Engineer: We have a nanobody, numbered straight along its chain, posed against a bacterial acyl carrier protein, the small protein that carries growing fatty acid chains. Which surface does it cover? Here are the two sequences.
Target, acyl carrier protein: MNSREKIRHFVVDNFLFGEDSSLKWDTSFLDDGIVDSTGILELVAFLESEFGVRIADDELVPDNLDSINKVARFIDRKLGGEPLQLSPSLMIA
Starting nanobody: QVQLVETGGGLVQAGGSLRLSCVASGGVSSIRQIGWFRQAPGKERDFVAGIILESGNIYYQDSVKGRFTISRDNAKNTVYLQMNSLKPEDTAVYYCKAKLSGFSLSGSGKDVWGRGTLVTVSS

Backbone model:
């Protein structure tokens, strides 16, 4: 199960009663009220445990955490799995 | 420690109504959400309806939409499931579940279940 699927499974089970019909990969957790203030802390605890990462307080921002896709990209970056590492020479070619 | 007790089950004819109650006690301030689940004989336990207490957001399984209504009375620490237009397919043991806030990872250890109440819908 890839990172995105693990995150989706956690969100569905913990915040949506196992019901996934309304949850898309880019669905906003805040705008749709899926994850409340206490739920953000539980999501962070899950991410640290499941992926073996440390998440600092200043990383708790919507750009990192407000959808499954955003969380997945954030976790991939912390694991050193940055999908794009662009050099000037590569971009020019 | 959080405890949940369901009441209101019984025998009813198809087309009838029942109201289930889930009364919470103990550390109720730690409850983040309350859901109703049901288990028919020989089947897995299925989600029916749920409420997220902080936001007030309510969710229903598609098969019960328009027939069942979840509501709450905070003064009584009670969540209700009003079940109307009951069908024989609704026959099951109905459980309420609380998901508690806290540091612990997701899993059955963070969930509290009631003992269940039997609903039988005769044709």
């Amino acid at each position: 199960m890839n990172s995105r699927e693990k995150i989706r499974h956690f969100v569905v089970d913990n915040f949506l009663f196992g019901e996934d019909s309304s949850l898309k990969w880019d669905t906003s957790f805040l705008d749709d009220g899926i994850v409340d203030s206490t739920g953000i802390l539980e999501l962070v605890a899950f991410l640290e445990s499941e992926f073996g990462v440390r998440i600092a307080d200043d990383e708790l921002v919507p750009d990192n955490l407000d959808s499954i896709n955003k969380v997945a990209r954030f976790i991939d970056r912390k694991l050193g799995g940055e999908p794009l590492q662009l050099s000037p020479s590569l971009m020019i070619a | 420690q959080v405890q949940l007790v369901e009441t209101g089950g019984g025998l009813v004819q198809a087309g009838g109504s029942l109201r289930l109650s889930c009364v919470a006690s103990g550390g109720v301030s730690s409850i983040r959400q309350i859901g109703w689940f049901r288990q028919a004989p020989g089947k897995e336990r299925d989600f029916v309806a749920g409420i997220i207490l902080e936001s007030g957001n309510i969710y229903y399984q598609d098969s019960v939409k328009g027939r069942f209504t979840i509501s709450r009375d905070n003064a009584k620490n009670t969540v209700y499931l009003q079940m109307n237009s009951l069908k024989p397919e609704d026959t099951a043991v109905y459980y309420c579940k609380a998901k508690l806030s806290g540091f612990s990872l997701s899993g059955s250890g963070k969930d509290v279940w009631g003992r269940g109440t039997l609903v039988t819908v005769s044709s």

Analyst: It covers a face built from helices and the loops joining them, partly greasy and partly acidic. The target's Phe17 sits under the binder's Gln33, Phe47, Ile52 and Tyr59. The target's Glu42 forms a salt bridge with the binder's Arg32 and a hydrogen bond with the backbone of Gly102, while Ala45 lies against the binder's Phe103. Both the poses and the effects on binding are estimates from modelled structures, and no experiment has tested them.

Engineer: The first round pairs E54H, in CDR2, with G107P, in CDR3. Would this variant bind better or worse than the parent sequence?

Analyst: Better, by prediction, so both swaps carry forward. Glu54 sits against the target's Asp36, a like charge, and hydrogen-bonds to Ser37. His54 still rests on Asp36, probably with less repulsion. Pro107 only grazes Asn14, where Gly107 has no lasting contact. The two swaps come together, so neither can claim the gain.

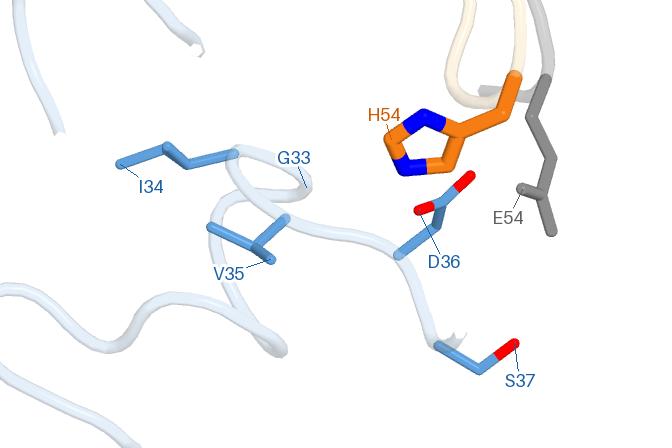
Close-up of E54H, with the old side chain in gray, the new one in orange and the target's Gly33, Ile34, Val35, Asp36 and Ser37 in blue. Only one of the repeated predictions is pictured each time, with dashes for its possible hydrogen bonds; the text counts only contacts that most of the models share.

Engineer: Next is R32Y, in CDR1. Does it reduce the binder's affinity for the target?

Analyst: Yes, predicted affinity drops sharply, and the parent sequence stands. Arg32 pairs with the target's Glu42, lies against Phe15 and hydrogen-bonds to the backbone of Asn14. The model gives no reliable placement for Tyr32. A likely reason is that tyrosine is neutral and cannot replace the salt bridge.

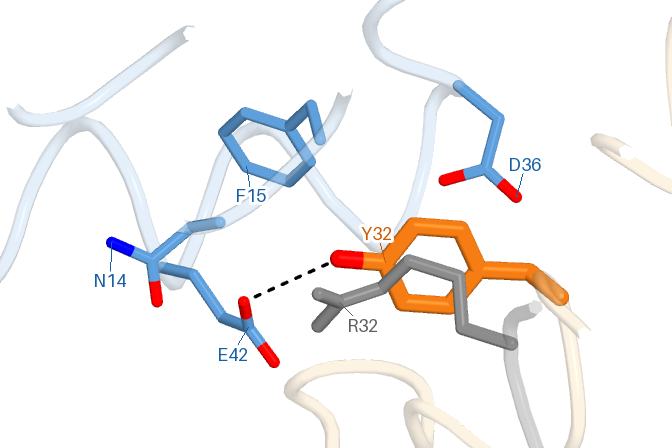
Close-up of R32Y near the target's Asn14, Phe15, Asp36 and Glu42.

Engineer: This round joins G102V and P107A, both in CDR3. How would you characterise the effect on binding?

Analyst: Unfavourable: binding is predicted to weaken, and the parent sequence stays. The backbone hydrogen bond from residue 102 to the target's Glu42 disappears, though Val102 does lie against that residue. Ala107 loses the slight touch on Asn14. The whole pose shifts, and the binder's Ser101 gains a hydrogen bond to Glu42, so the contacts are mixed. Losing the backbone bond may matter, but the pair can't be untangled.

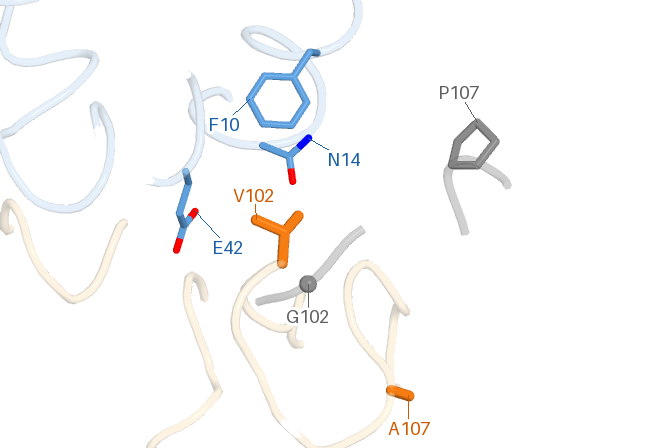
Close-up of G102V and P107A, the old binder laid onto the new pose, with the target's Phe10, Asn14 and Glu42.

Engineer: Now Q33K in CDR1 with K99R in CDR3. Is an increase in affinity expected?

Analyst: No; a large decrease is expected, and neither swap is kept. In the parent sequence, Gln33 covers the target's Phe15 and Phe17, and Lys99 lies along Asn14. Neither replacement settles into a trustworthy position. Lys33 would put a charge over two aromatic rings with no acidic partner seen there, a plausible cost, but K99R may share the blame.

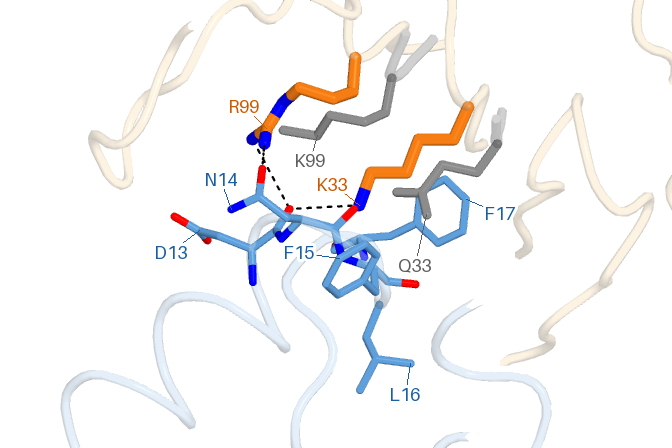
Close-up of Q33K and K99R near the target's Asp13, Asn14, Phe15, Leu16 and Phe17.

Engineer: Should I prioritize K110E, late in CDR3, when choosing which binders to make?

Analyst: No, deprioritize it; predicted binding falls, and the parent sequence is unchanged. Lys110 has no steady contact with the target, and Glu110 can't be placed with confidence, so contacts don't explain the result. One possibility is longer-range repulsion, since the swap turns a positive charge negative near an acidic protein.

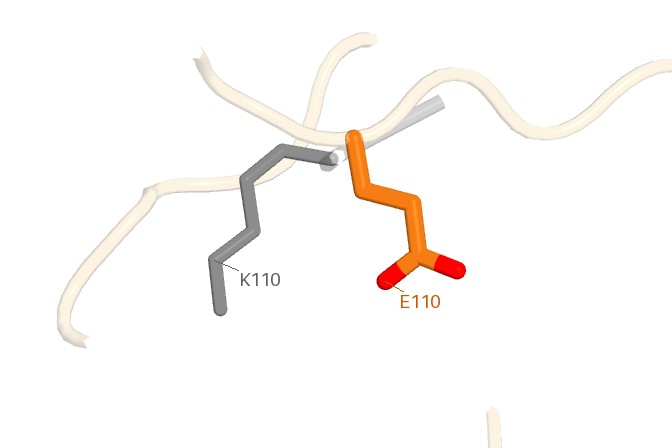
Close-up of K110E, where no target residue is close enough to be drawn.

Engineer: Give me a call on Q33I with G50F, one in CDR1 and one in CDR2: keep, cut, or indifferent?

Analyst: Cut; binding is predicted to worsen by a wide margin. Gln33 covers the target's Phe15 and Phe17, and Gly50 just grazes Phe17. The model is unsure where either new side chain goes. Phe50 is far bulkier than glycine and may crowd the spot, but the loss can't be assigned to one swap.

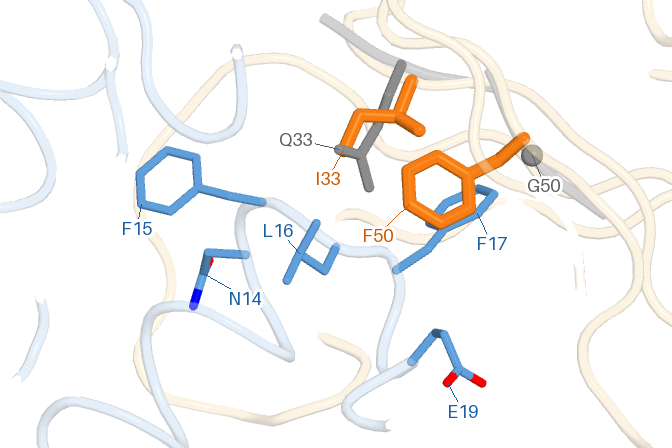
Close-up of Q33I and G50F near the target's Asn14, Phe15, Leu16, Phe17 and Glu19.

Engineer: Then I52K in CDR2 with G102L in CDR3. Better or worse than the parent sequence?

Analyst: Neither; predicted binding is about the same, so the parent sequence isn't replaced. Ile52 gives up its greasy contact with the target's Phe17. Lys52 instead hydrogen-bonds to the backbone of Phe15 and Ile34 and lies against Ile34. Leu102 keeps the backbone bond to Glu42 and adds contact with Phe10. Gains and losses may cancel, and one swap could be hiding the other's effect.

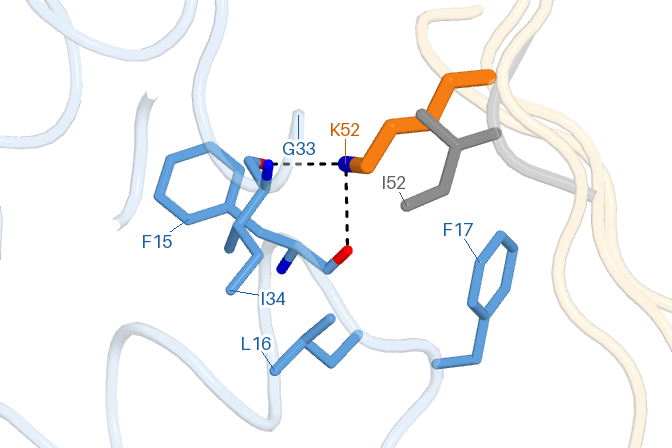
Close-up of I52K near the target's Phe15, Leu16, Phe17, Gly33 and Ile34.

Engineer: L53F in CDR2 and S101L in CDR3 come together. Do they reduce affinity?

Analyst: No, affinity is predicted to increase, and both swaps join the parent sequence. Residue 53 has no lasting contact with the target as leucine or as phenylalanine. Ser101 lightly touches Glu42; Leu101 lightly touches Asp36, Thr38 and Glu42. That wider reach may help, but these are slight contacts, and L53F can't be ruled out as a contributor.

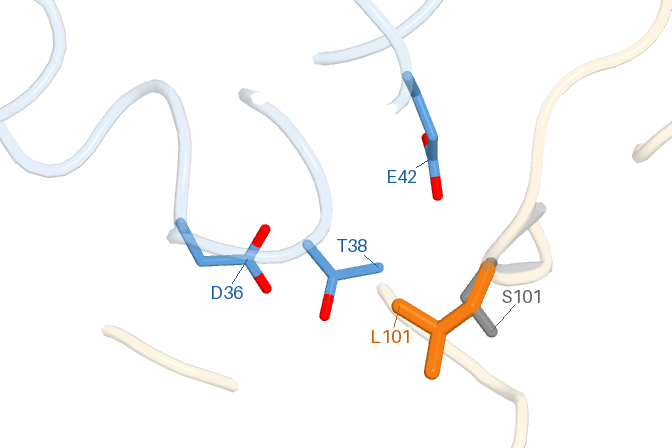
Close-up of S101L near the target's Asp36, Thr38 and Glu42.

Engineer: Characterise S108V, in CDR3, for me.

Analyst: Unfavourable: binding is predicted to suffer, and the swap is dropped. Ser108 has no steady contact, whereas Val108 lies against the target's Phe10. Meanwhile the binder's Phe103 loses Phe10, Ala45 and Phe46. Pro107 picks up the last two, and Gly109 gains a backbone hydrogen bond to Asn14. Perhaps greasy Val108 competes with Phe103 for the same patch, and the new contacts don't make up for it.

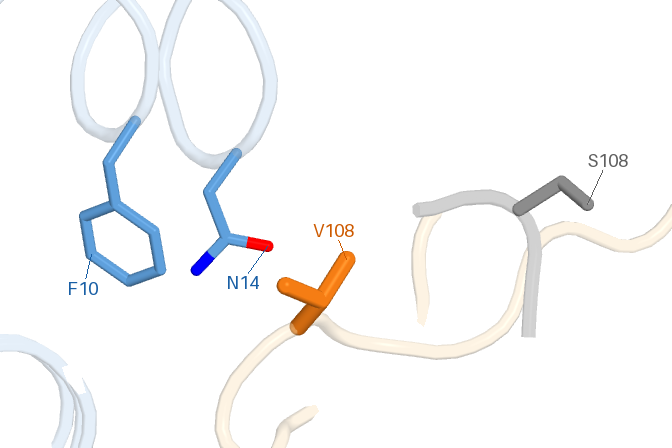
Close-up of S108V, the old binder laid onto the new pose, with the target's Phe10 and Asn14.

Engineer: Q33N is a single swap in CDR1. Is it expected to increase affinity?

Analyst: Yes, a large increase is expected, and Asn33 enters the parent sequence. Like Gln33, it rests on the target's Phe17. The one gain is elsewhere: the binder's His54 now also lies against Gly33. Asparagine stays polar but is shorter, which may let the loops sit better. Even so, the contacts don't fully account for so big a change.

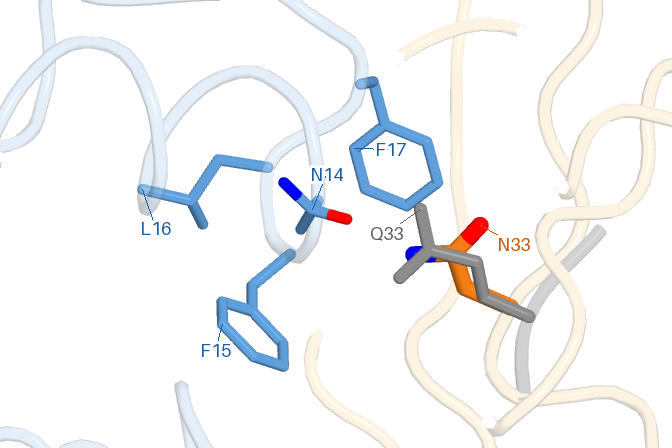
Close-up of Q33N near the target's Asn14, Phe15, Leu16 and Phe17.

Engineer: Should I prioritize I52Y, in CDR2?

Analyst: No, deprioritize it; predicted binding falls steeply. Ile52 lies on the target's Phe17. Tyr52 keeps that, adds Phe15 and hydrogen-bonds to its backbone, so locally it looks richer. But His54 loses Gly33 and Val35, and Ser55 loses its hydrogen bond to the backbone of Gly33. The bulky ring probably disturbs its CDR2 neighbours.

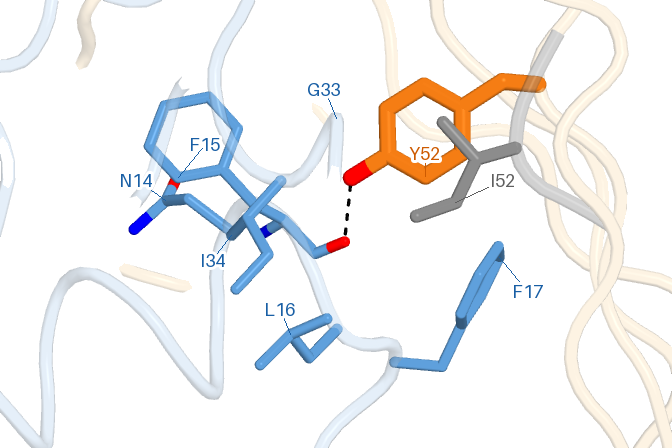
Close-up of I52Y near the target's Asn14, Phe15, Leu16, Phe17, Gly33 and Ile34.

Engineer: G35D in CDR1 with F103L in CDR3: keep, cut, or indifferent?

Analyst: Cut; binding is predicted to be far worse. Gly35 just grazes the target's Phe17, while Phe103 covers Glu42, Ala45 and Phe46. Neither new side chain has a dependable position. Asp35 would bring a negative charge to a greasy spot, and Leu103 lacks the aromatic ring; either could be the cause.

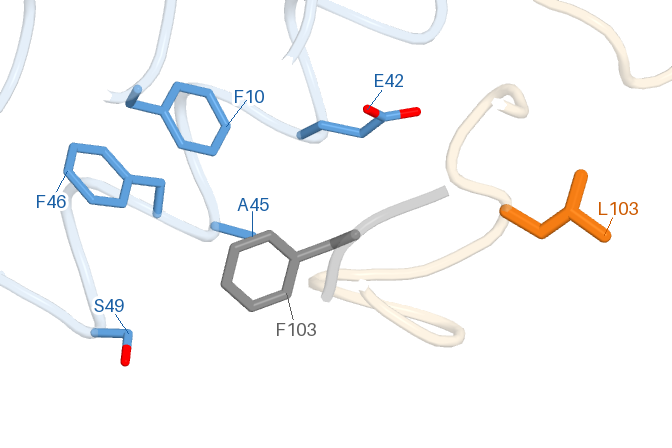
Close-up of F103L, the variant laid onto the earlier design's pose, with the target's Phe10, Glu42, Ala45, Phe46 and Ser49.

Engineer: Would S55D, in CDR2, bind better or worse than the parent sequence?

Analyst: Far worse, by prediction, so Ser55 stays. Ser55 hydrogen-bonds to the backbone of the target's Gly33 and lies against it; Asp55 merely skims it. His54 also loses Val35, and Phe103 loses Glu42 and Ala45, though Pro107 gains both. The added negative charge probably sits poorly near the target's Asp32 and Asp36.

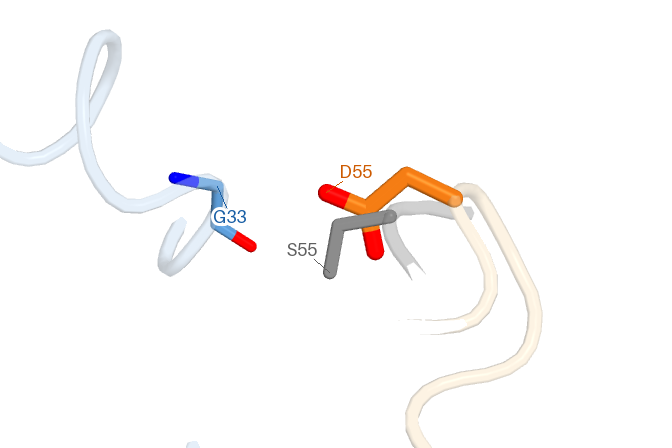
Close-up of S55D near the target's Gly33.

Engineer: Does K99N, in CDR3, reduce affinity?

Analyst: Yes, affinity is predicted to decrease, and Lys99 is retained. Lys99 hydrogen-bonds to the backbone of the target's Asp13 and lies along Asn14. Asn99 loses that bond and has only a faint touch on Asn14, probably because it is shorter.

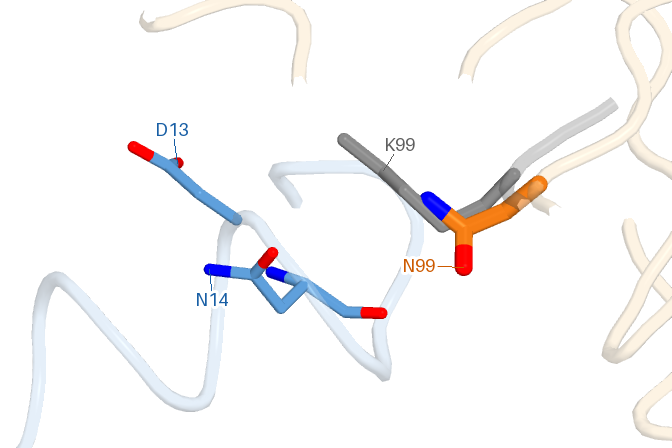
Close-up of K99N near the target's Asp13 and Asn14.

Engineer: Characterise G102R, also in CDR3.

Analyst: Unfavourable: predicted binding weakens, and Gly102 remains. The backbone hydrogen bond to the target's Glu42 survives, but the model shows no salt bridge from Arg102, and Phe103 loses Ala45. The large charged side chain may be unsettling its neighbour.

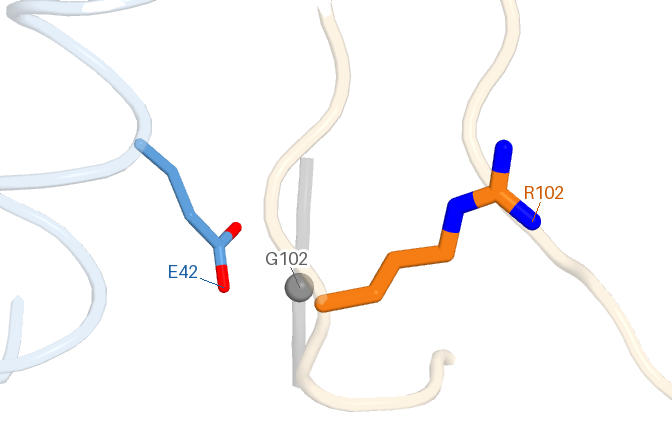
Close-up of G102R near the target's Glu42.

Engineer: And H54M, in CDR2: is an increase expected?

Analyst: No; a decrease is expected, and His54 stays. His54 hydrogen-bonds to the backbone of the target's Gly33 and touches Gly33, Val35 and Asp36. Met54 keeps only Asp36. Its side chain is much less polar, which likely explains the lost hydrogen bond.

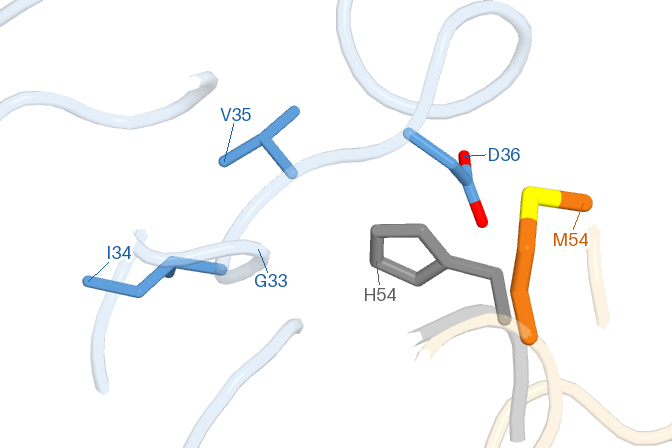
Close-up of H54M near the target's Gly33, Ile34, Val35 and Asp36.

Engineer: So which design comes out best overall?

Analyst: The one from the Q33N round, carrying Q33N, L53F, E54H, S101L and G107P. It is predicted to bind far better than the starting nanobody, with a confident pose.
Best design: QVQLVETGGGLVQAGGSLRLSCVASGGVSSIRNIGWFRQAPGKERDFVAGIIFHSGNIYYQDSVKGRFTISRDNAKNTVYLQMNSLKPEDTAVYYCKAKLLGFSLSPSGKDVWGRGTLVTVSS

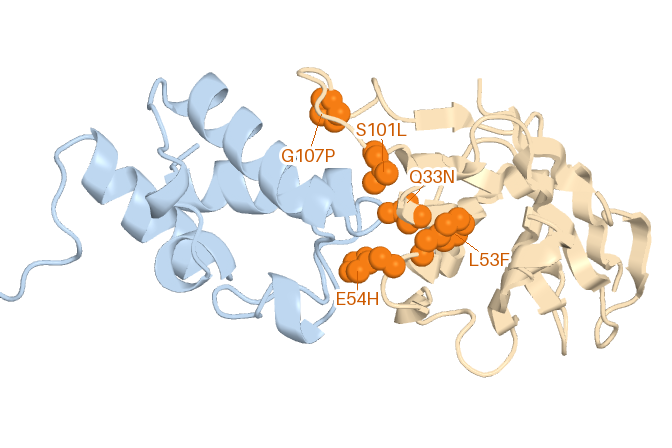
The whole final complex, with the target in pale blue, the binder in pale orange and the side chains that differ from the start as orange spheres.

Engineer: What does this target want from a binder?

Analyst: The predictions favor a positive charge at 32, facing the target's Glu42 and Asp36, and a short polar side chain at 33, over Phe17. Lysine and isoleucine at 33 both do badly, though each comes with a second swap.

In CDR2, they favor isoleucine at 52 over tyrosine; lysine there breaks even, but only alongside G102L. Histidine at 54 beats methionine, and small, polar Ser55 suits the backbone of Gly33. In CDR3, Lys99 reaches Asp13 and Asn14 better than asparagine does, while arginine is tested only in a pair. Gly102 is the safe choice: arginine costs binding, valine does so in a pair, and leucine is neutral in one. Keep Phe103 against Ala45 and Phe46, though its only direct replacement comes with G35D.

Above all, avoid adding negative charge. Glu110 and Asp55 each lower predicted binding, as does the pair containing Asp35. And don't just count new contacts: Tyr52 and Val108 gain some of their own while their neighbours lose theirs, and both are predicted to bind worse.